The target is an EthD domain-containing protein from a fungus of the order Mycosphaerellales, and the sequence used may be just one domain of it. The site is a mostly helical surface, with adjoining loops, where nonpolar patches lie among charged side chains. The binder is an 83-residue minibinder. All structures and outcomes here are computed, and none has been checked by experiment.

Target sequence: MVYQFMVFAPRKAGITHEYFKQRYERHMQMIEGLCKGAEPLSHTRFYPIHDSNTDKPVLLAGEPGENDYSTIVLMEFQDEAAFQRFYQSLLTEEANDKILADEAGFWERKGMKAFAVESCKTWGS

Starting binder: MSALDRIAYYELTIEFDPGPGPRATFTFDFYDADDELLQEITREIDFSAPNGPDVPITPELLASIAEDLKEIALFRLDRLLRR

The two are predicted to dock like this:
């Protein structure tokens, strides 16, 4: 049973969704280098589809929010201990400083939410 | 006693280079009550995106980034001043 951790991230005000996506993908190159040896089994970024005219998420249901998320991330680890090793690899003074500084340019940290999840499945192969 | 209690004020300088691959350098200078420099902390933000659109770099965006960088700088400064 894998350990699953999710992050919900809004973009900085004043940037586009596409710019946020490009910066996050660049940011992942930094993360990959910093967490070598402690990598998750997977790190999936889900970028909600955005309307090209309004730059707002295309909602199938619900109302647009003030701080709509520009990405939802699912990370998977062998177990919680693997997650903790990954987390600690990014908390070294040098790594953490680089990560937080890069994020400041595209990521609205005050609107971010992160938590471990359980997944339960109905139907599916 | 927290080392951050020594800080009386700070000054922020932002230097923006708009060329291809725009960058901004944020320099925080932290001073004590006697106007002595305790520490200078500099951070550079690279705004380029390899295949992304140009992004307007507005005073509002820079202010938002500066606030985040200030918090990071204060956290680092507390450790640097503790010995």
């Amino acid at each position: 049973m894998v350990y699953q951790f999710m992050v919900f991230a809004p973009r900085k005000a004043g940037i586009t969704h596409e710019y946020f996506k490009q910066r996050y993908e660049r940011h992942m190159q930094m993360i990959e280098g910093l967490c070598k040896g402690a990598e998750p089994l997977s790190h999936t970024r889900f970028y909600p589809i955005h309307d090209s005219n309004t730059d707002k998420p295309v909602l199938l249901a619900g109302e647009p929010g003030e701080n709509d998320y520009s990405t939802i991330v699912l990370m998977e680890f062998q177990d919680e201990a693997a997650f903790q090793r990954f987390y600690q690899s990014l908390l070294t003074e040098e790594a953490n400083d680089k990560i937080l500084a890069d994020e400041a340019g595209f990521w609205e940290r005050k609107g971010m939410k992160a938590f471990a999840v359980e997944s339960c499945k109905t139907w599916g192969s | 006693m927290s080392a951050l209690d020594r800080i009386a004020y700070y000054e922020l300088t932002i230097e923006f280079d708009p060329g291809p691959g725009p960058r901004a350098t944020f320099t925080f200078d932290f001073y004590d009550a006697d106007d002595e420099l305790l520490q200078e902390i500099t951070r550079e933000i690279d705004f380029s995106a390899p295949n992304g659109p140009d992004v307007p770099i507005t005073p509002e965006l820079l202010a938002s980034i500066a606030e985040d960088l200030k918090e990071i700088a204060l956290f680092r400064l507390d450790r640097l001043l503790r010995r």

At the start, the binder's third strand and the following loop (43 to 55) lie mainly against target Y19, Q22 and R26, although binder R43 reaches target D97. The binder's helix (61 to 79 at the interface) runs from target K12 and I15, across A104, A101 and L100, to the acidic D97 and E93. Each design applies its replacements to the running best, initially this starting binder.

## Design 1: S48D/N51D

In comparison to the running best, the binder carrying S48D/N51D shows essentially no change in predicted affinity. In the binder's loop, S48 hydrogen-bonds to target R26 through both backbone and side chain, and D48 keeps only the backbone bond. An aspartate near an arginine might be expected to form a salt bridge, but none appears. Position 51 only grazes target Q22 either way. The starting binder stays.

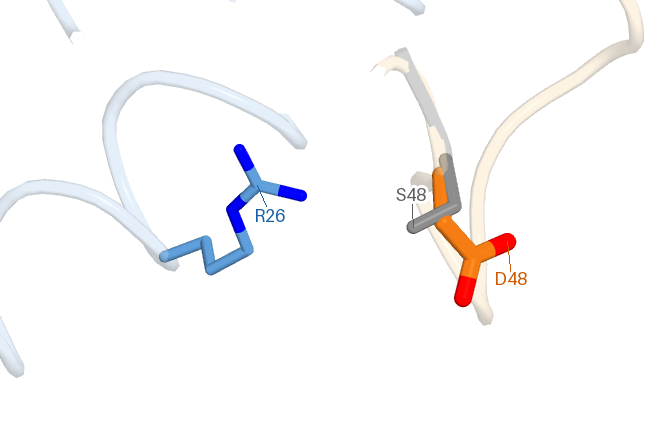
S48D beside target R26, with the old side chain in gray, the new one in orange and the target's residues in blue. Dashes in these pictures mark polar contacts in a single prediction; the description keeps to bonds found in a majority of the models.

## Design 2: P53D/L69K/I72P

P53D/L69K/I72P is likely a far looser binder than the running best. No reliable complex emerges, so only the old contacts can be read: loop residue P53 rests against target E18, while on the helix L69 covers target A101 and A104 and I72 meets target L100. The replacements would put an acid near an acid, a charge on a nonpolar patch and a proline inside a helix. Any of these could be responsible, and none is kept.

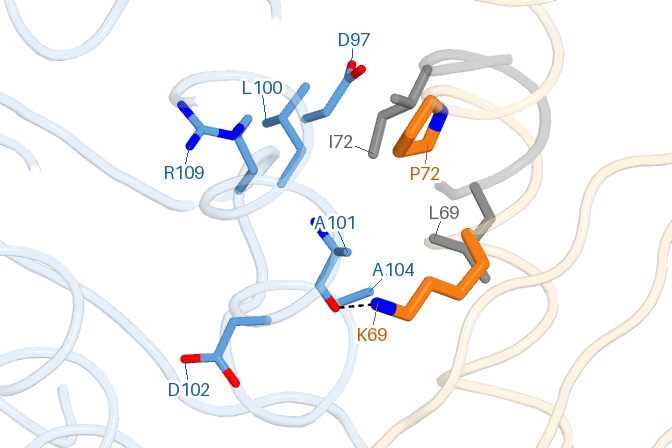
L69K and I72P, with target D97, L100, A101, D102, A104 and R109.

## Design 3: V55I/D68G/R76L

When V55I/D68G/R76L goes into the binder, predicted affinity falls steeply, and the model cannot place it with confidence. In the running best, loop residue V55 touches target I15 and Y19, and helix residues D68 and R76 form salt bridges with target K12 and D97. Removing those charges, and putting a flexible glycine in the helix, plausibly matters more than the extra carbon at 55, but the effects cannot be separated. The design is dropped.

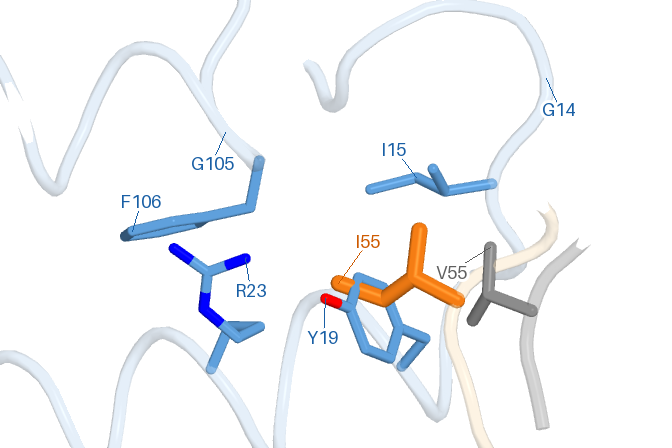
V55I, with the variant laid onto the earlier design's pose, among target G14, I15, Y19, R23, G105 and F106.

## Design 4: I65N/D68Q

As a variant of the running best, I65N/D68Q is predicted to be a much weaker binder, with no dependable bound arrangement. Binder I65 sits against target K12, A104 and G105, where small residues let a nonpolar side chain come close. Asparagine would bring a polar amide there. Glutamine at 68 would ease the like-charge approach to target E108 but give up the salt bridge to target K12. Either loss could explain the result, and both replacements are discarded.

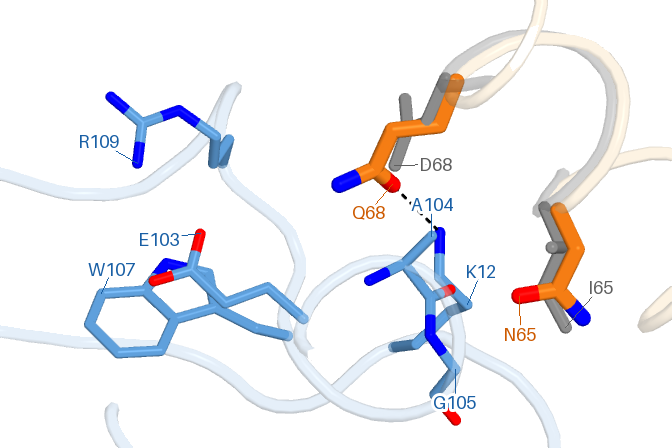
D68Q and I65N, with target K12, E103, A104, G105, W107 and R109.

## Design 5: R43Y/F75Q/R79N

The binder with R43Y/F75Q/R79N is predicted to outbind the running best. On the strand, R43 trades its salt bridge to target D97 for a tyrosine lying against target A101. On the helix, N79 loses the arginine's salt bridge and side-chain contact with target E93, and position 75 makes no lasting contact before or after. The ring may extend the nonpolar cover, though no replacement can be credited alone. This design becomes the running best.

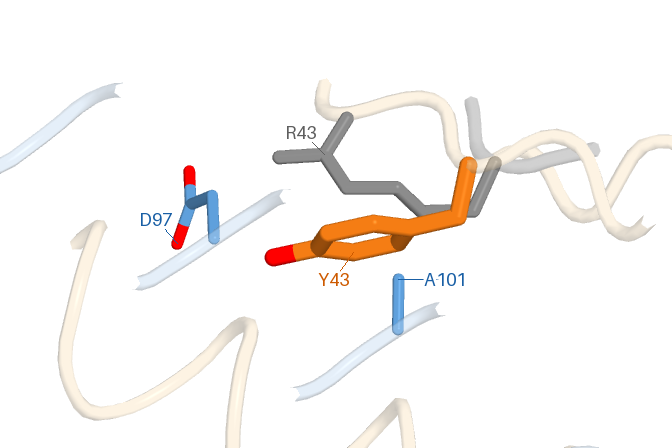
R43Y, with target D97 and A101.

## Design 6: L80I

For L80I, the modelled consequence for complex formation is no real difference. Near the end of the binder's helix, leucine and isoleucine both just brush target E93. A similar side chain at the rim probably has little to gain or lose, and L80 stays.

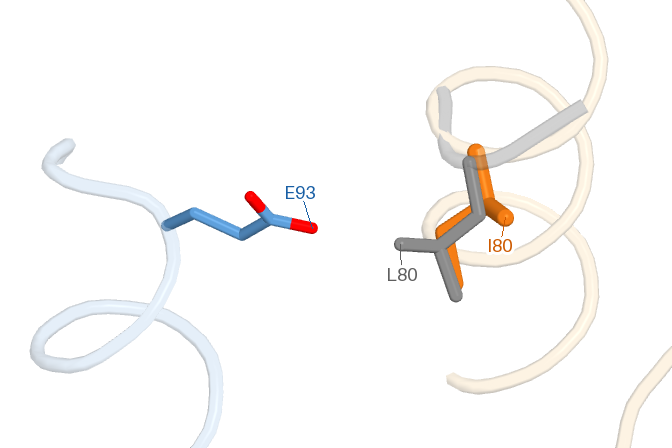
L80I, near target E93.

## Design 7: F47S/R76Y/L80Y

Compared with the running best, the binder carrying F47S/R76Y/L80Y shows a large loss of predicted affinity and no trustworthy placement. Binder F47 hydrogen-bonds to target Y19 through its backbone. Serine could do the same, but losing the ring may unsettle the loop. Tyrosine at 76 cannot reproduce the salt bridge to target D97, and tyrosine at 80 adds bulk near target E93. The cause is unresolved, and nothing is carried forward.

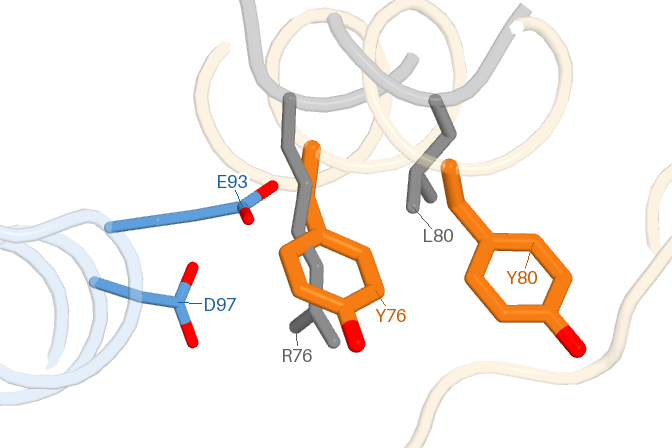
R76Y and L80Y, with target E93 and D97.

## Design 8: L69F/I72E

L69F/I72E is likely looser than the running best. Binder F69 still covers target A101 and A104, and E72 still meets target L100. Elsewhere, binder D68 gains contact with target R109, but binder Y43 leaves target A101 and binder A49 leaves target Q22. The larger ring may crowd Y43, and a carboxylate seems a poor partner for a leucine close to target D97. The running best is unchanged.

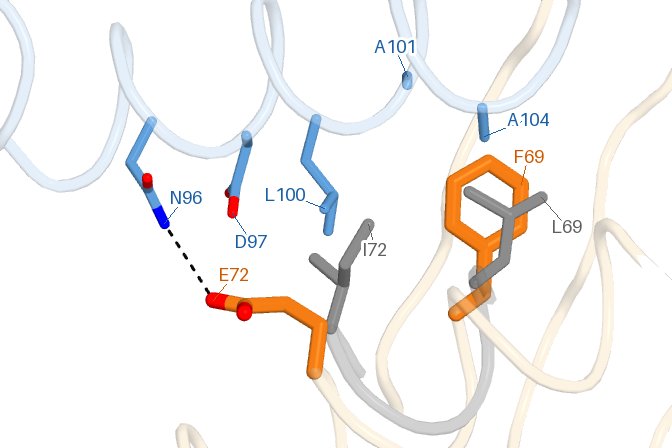
L69F and I72E, with target N96, D97, L100, A101 and A104.

## Design 9: P50D/V55A

With P50D/V55A in the binder, predicted affinity holds about level. In the loop, P50 skims target Q22, and D50 skims both Q22 and R26 without forming a salt bridge. Shortening binder V55 to alanine keeps contact with target Y19 but loses target I15, which suggests that the latter contact is dispensable. Neither replacement is adopted.

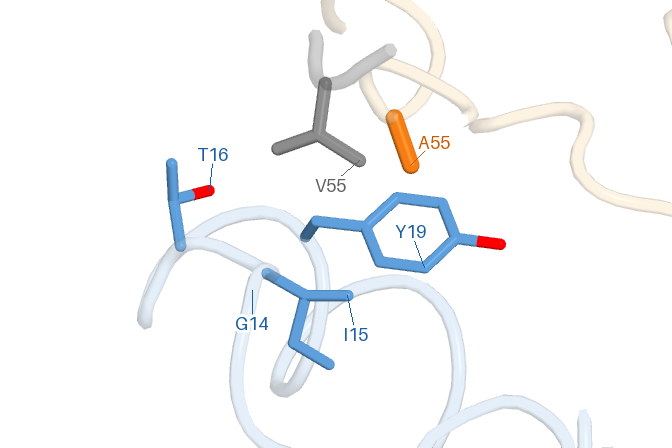
V55A, with target G14, I15, T16 and Y19.

## Design 10: D46S

As a variant of the running best, D46S is computed to bind about equally well. At the end of the strand, D46 meets target R26 with a backbone hydrogen bond, side-chain contact and a salt bridge. Serine keeps the backbone bond and offers a side-chain hydrogen bond instead, while binder S48 loses its own side-chain bond to that arginine. The charge pair therefore appears unnecessary, but D46 stays.

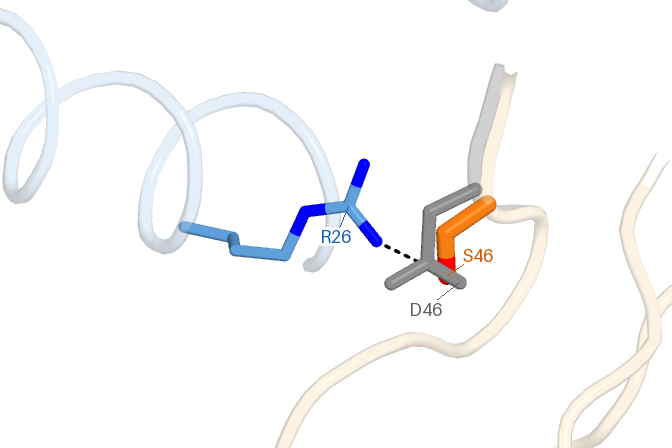
D46S, beside target R26.

## Design 11: R83S

The binder with R83S roughly matches the running best in predicted affinity. The terminal R83 forms a salt bridge with target E93, whereas serine makes no persistent contact. An exposed ion pair at a mobile chain end probably contributes little, since water competes for both charges. R83 remains.

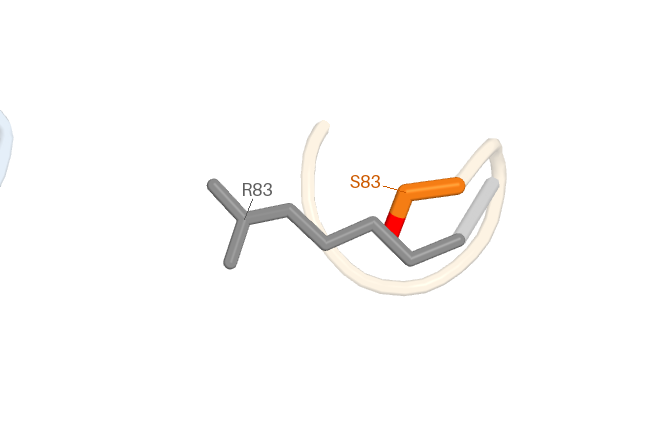
R83S, with the old binder laid onto the new pose and no target residue close enough to draw.

## Design 12: Y43M/R76Q

Y43M/R76Q makes little difference to modelled complex formation. Binder M43 lacks the tyrosine's contact with target A101. Q76 hydrogen-bonds to target D97 in place of the arginine's salt bridge and side-chain contact, and binder N79 gains a hydrogen bond to target E93. These bonds may offset the losses, so neutral polar partners seem acceptable at this acidic end. Y43 and R76 are retained.

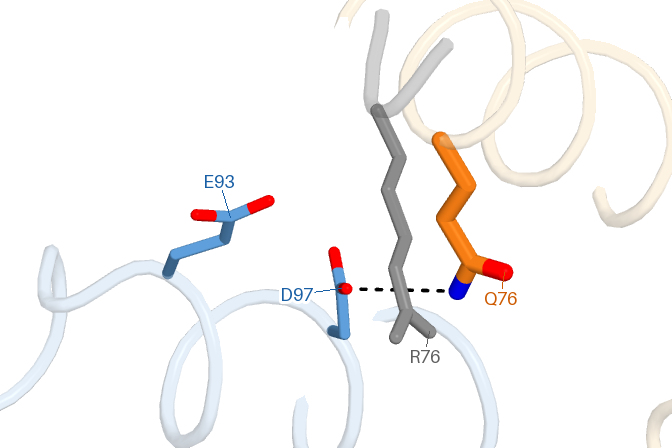
R76Q, with target E93 and D97.

## Design 13: I72V

Against the running best, the binder carrying I72V shows a gain in predicted affinity. I72 contacts target L100, and the shorter valine contacts both L100 and D97. Binder Y43 also comes against target D97, binder D68 reaches target A104, and binder Q75 hydrogen-bonds to target N96. Removing a single carbon seems to let the helix settle closer while keeping a nonpolar partner for the leucine. I72V joins the running best.

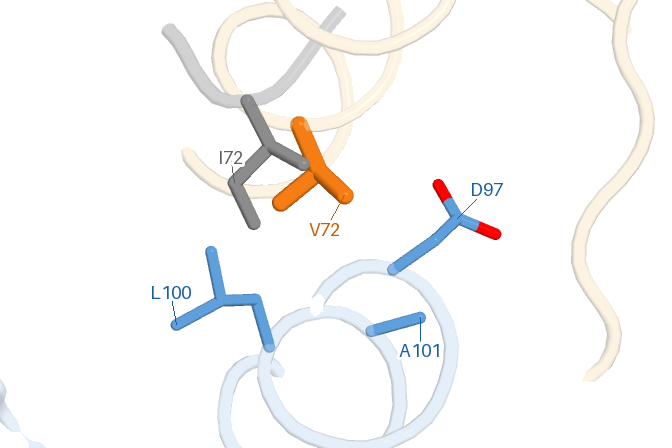
I72V, with target D97, L100 and A101.

## Design 14: D54N/L69I

D54N/L69I is likely a looser binder than the running best. In the loop, D54 rests against target T16, while N54 only grazes target Y19. On the helix, I69 keeps target A104 but loses A101, which binder I45 now touches. Binder Y43 and Q75 lose their hydrogen bonds to target D97 and N96, and binder D68 leaves target A104. Isoleucine branches nearer the backbone and may disturb the helix's seating, though D54N could contribute. Both are set aside.

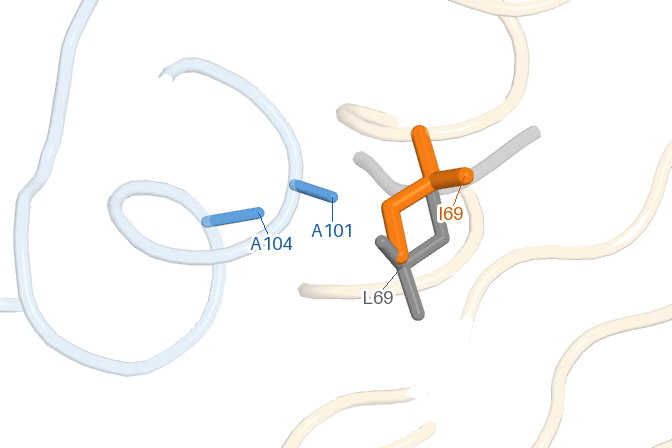
L69I, with target A101 and A104.

## Design 15: S48D/A49D/L69Y

When S48D/A49D/L69Y goes into the binder, predicted affinity drops sharply, and no credible complex is found. S48D was tolerated in design 1, so the other replacements are likelier causes. Aspartate at 49 would put a charge where alanine lies against target Y19 and Q22. Tyrosine at 69 would press a large ring and hydroxyl onto target A101 and A104. The running best stands.

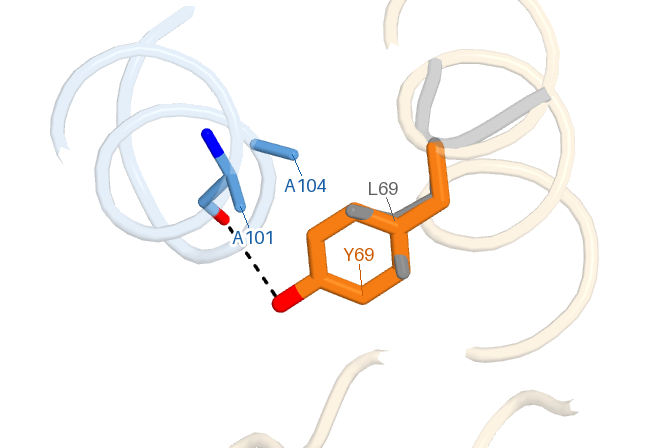
L69Y, with target A101 and A104.

## Design 16: A49L/P56D

As a variant of the running best, A49L/P56D is predicted to be a stronger binder. L49 keeps the alanine's contacts with target Y19 and Q22 and extends to R23, and binder P53 gains target Q22. Position 56 goes from no regular contact to a light touch on target G14. Binder D46 loses its salt bridge and side-chain contact with target R26, and binder V55 loses target I15, echoing losses tolerated earlier. Leucine's wider nonpolar reach is the likelier source of the gain, although it is not tested alone. Both replacements are kept.

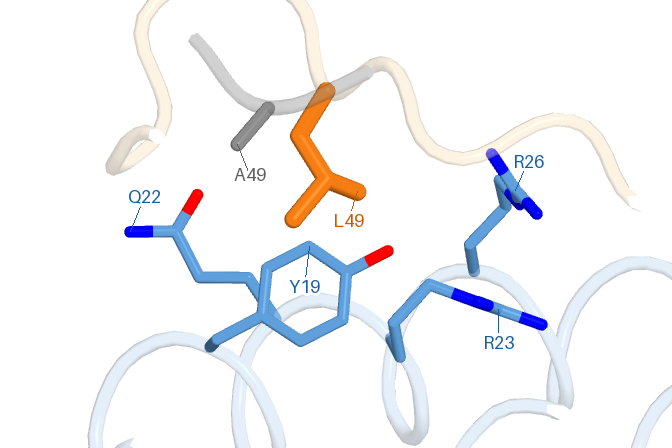
A49L, with target Y19, Q22, R23 and R26.

## The overall best

Design 16 is the overall best, carrying R43Y/A49L/P56D/I72V/F75Q/R79N. It is predicted to bind far better than the start, and its modelled interface is confident.

Final binder: MSALDRIAYYELTIEFDPGPGPRATFTFDFYDADDELLQEITYEIDFSLPNGPDVDITPELLASIAEDLKEVALQRLDNLLRR

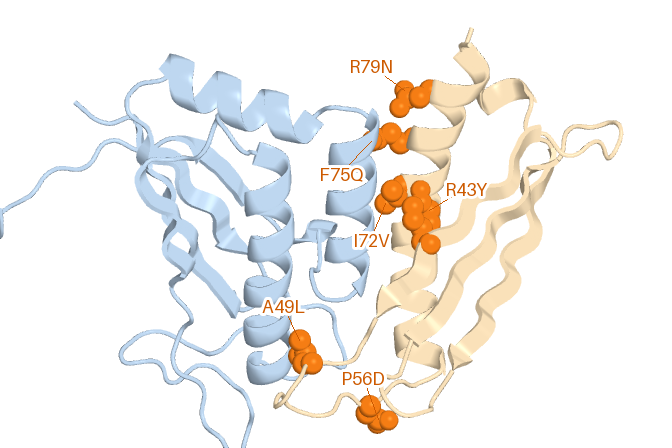
The final complex, with the target in pale blue, the binder in pale orange and the side chains that differ from the start as orange spheres.

## What this target wants

The predictions favor closely fitted nonpolar side chains on the binder's helix: L61 against target K12 and I15, I65 against target A104 and G105, L69 over target A101 and A104, and valine rather than isoleucine at 72 against target L100. Every design that replaces L69 fares worse, though always alongside other replacements. Y43 adds cover on target A101 and a hydrogen bond to D97, but is not shown to be essential.

Along the strand and loop, the predictions favor backbone hydrogen bonds from binder 46 and 48 to target R26 and from binder 47 to target Y19, with a leucine at 49 lying across target Y19, Q22 and R23.

Polar contacts flank the helix's nonpolar center. Binder S64 and D68 meet target K12, Q75 meets target N96, and target D97 accepts arginine or glutamine at 76. Salt bridges to target R26 and E93 appear optional, and extra loop acids at 48, 50 and 51 bring no evident gain.

The features to avoid, all inferred from combined replacements, are charged or polar residues at binder 49, 65, 69 and 72, rings or early branching at 69, and proline or glycine within the helix. Losing the ring of F47, the acid at 68 or the hydrogen-bond donor at 76 is also suspect.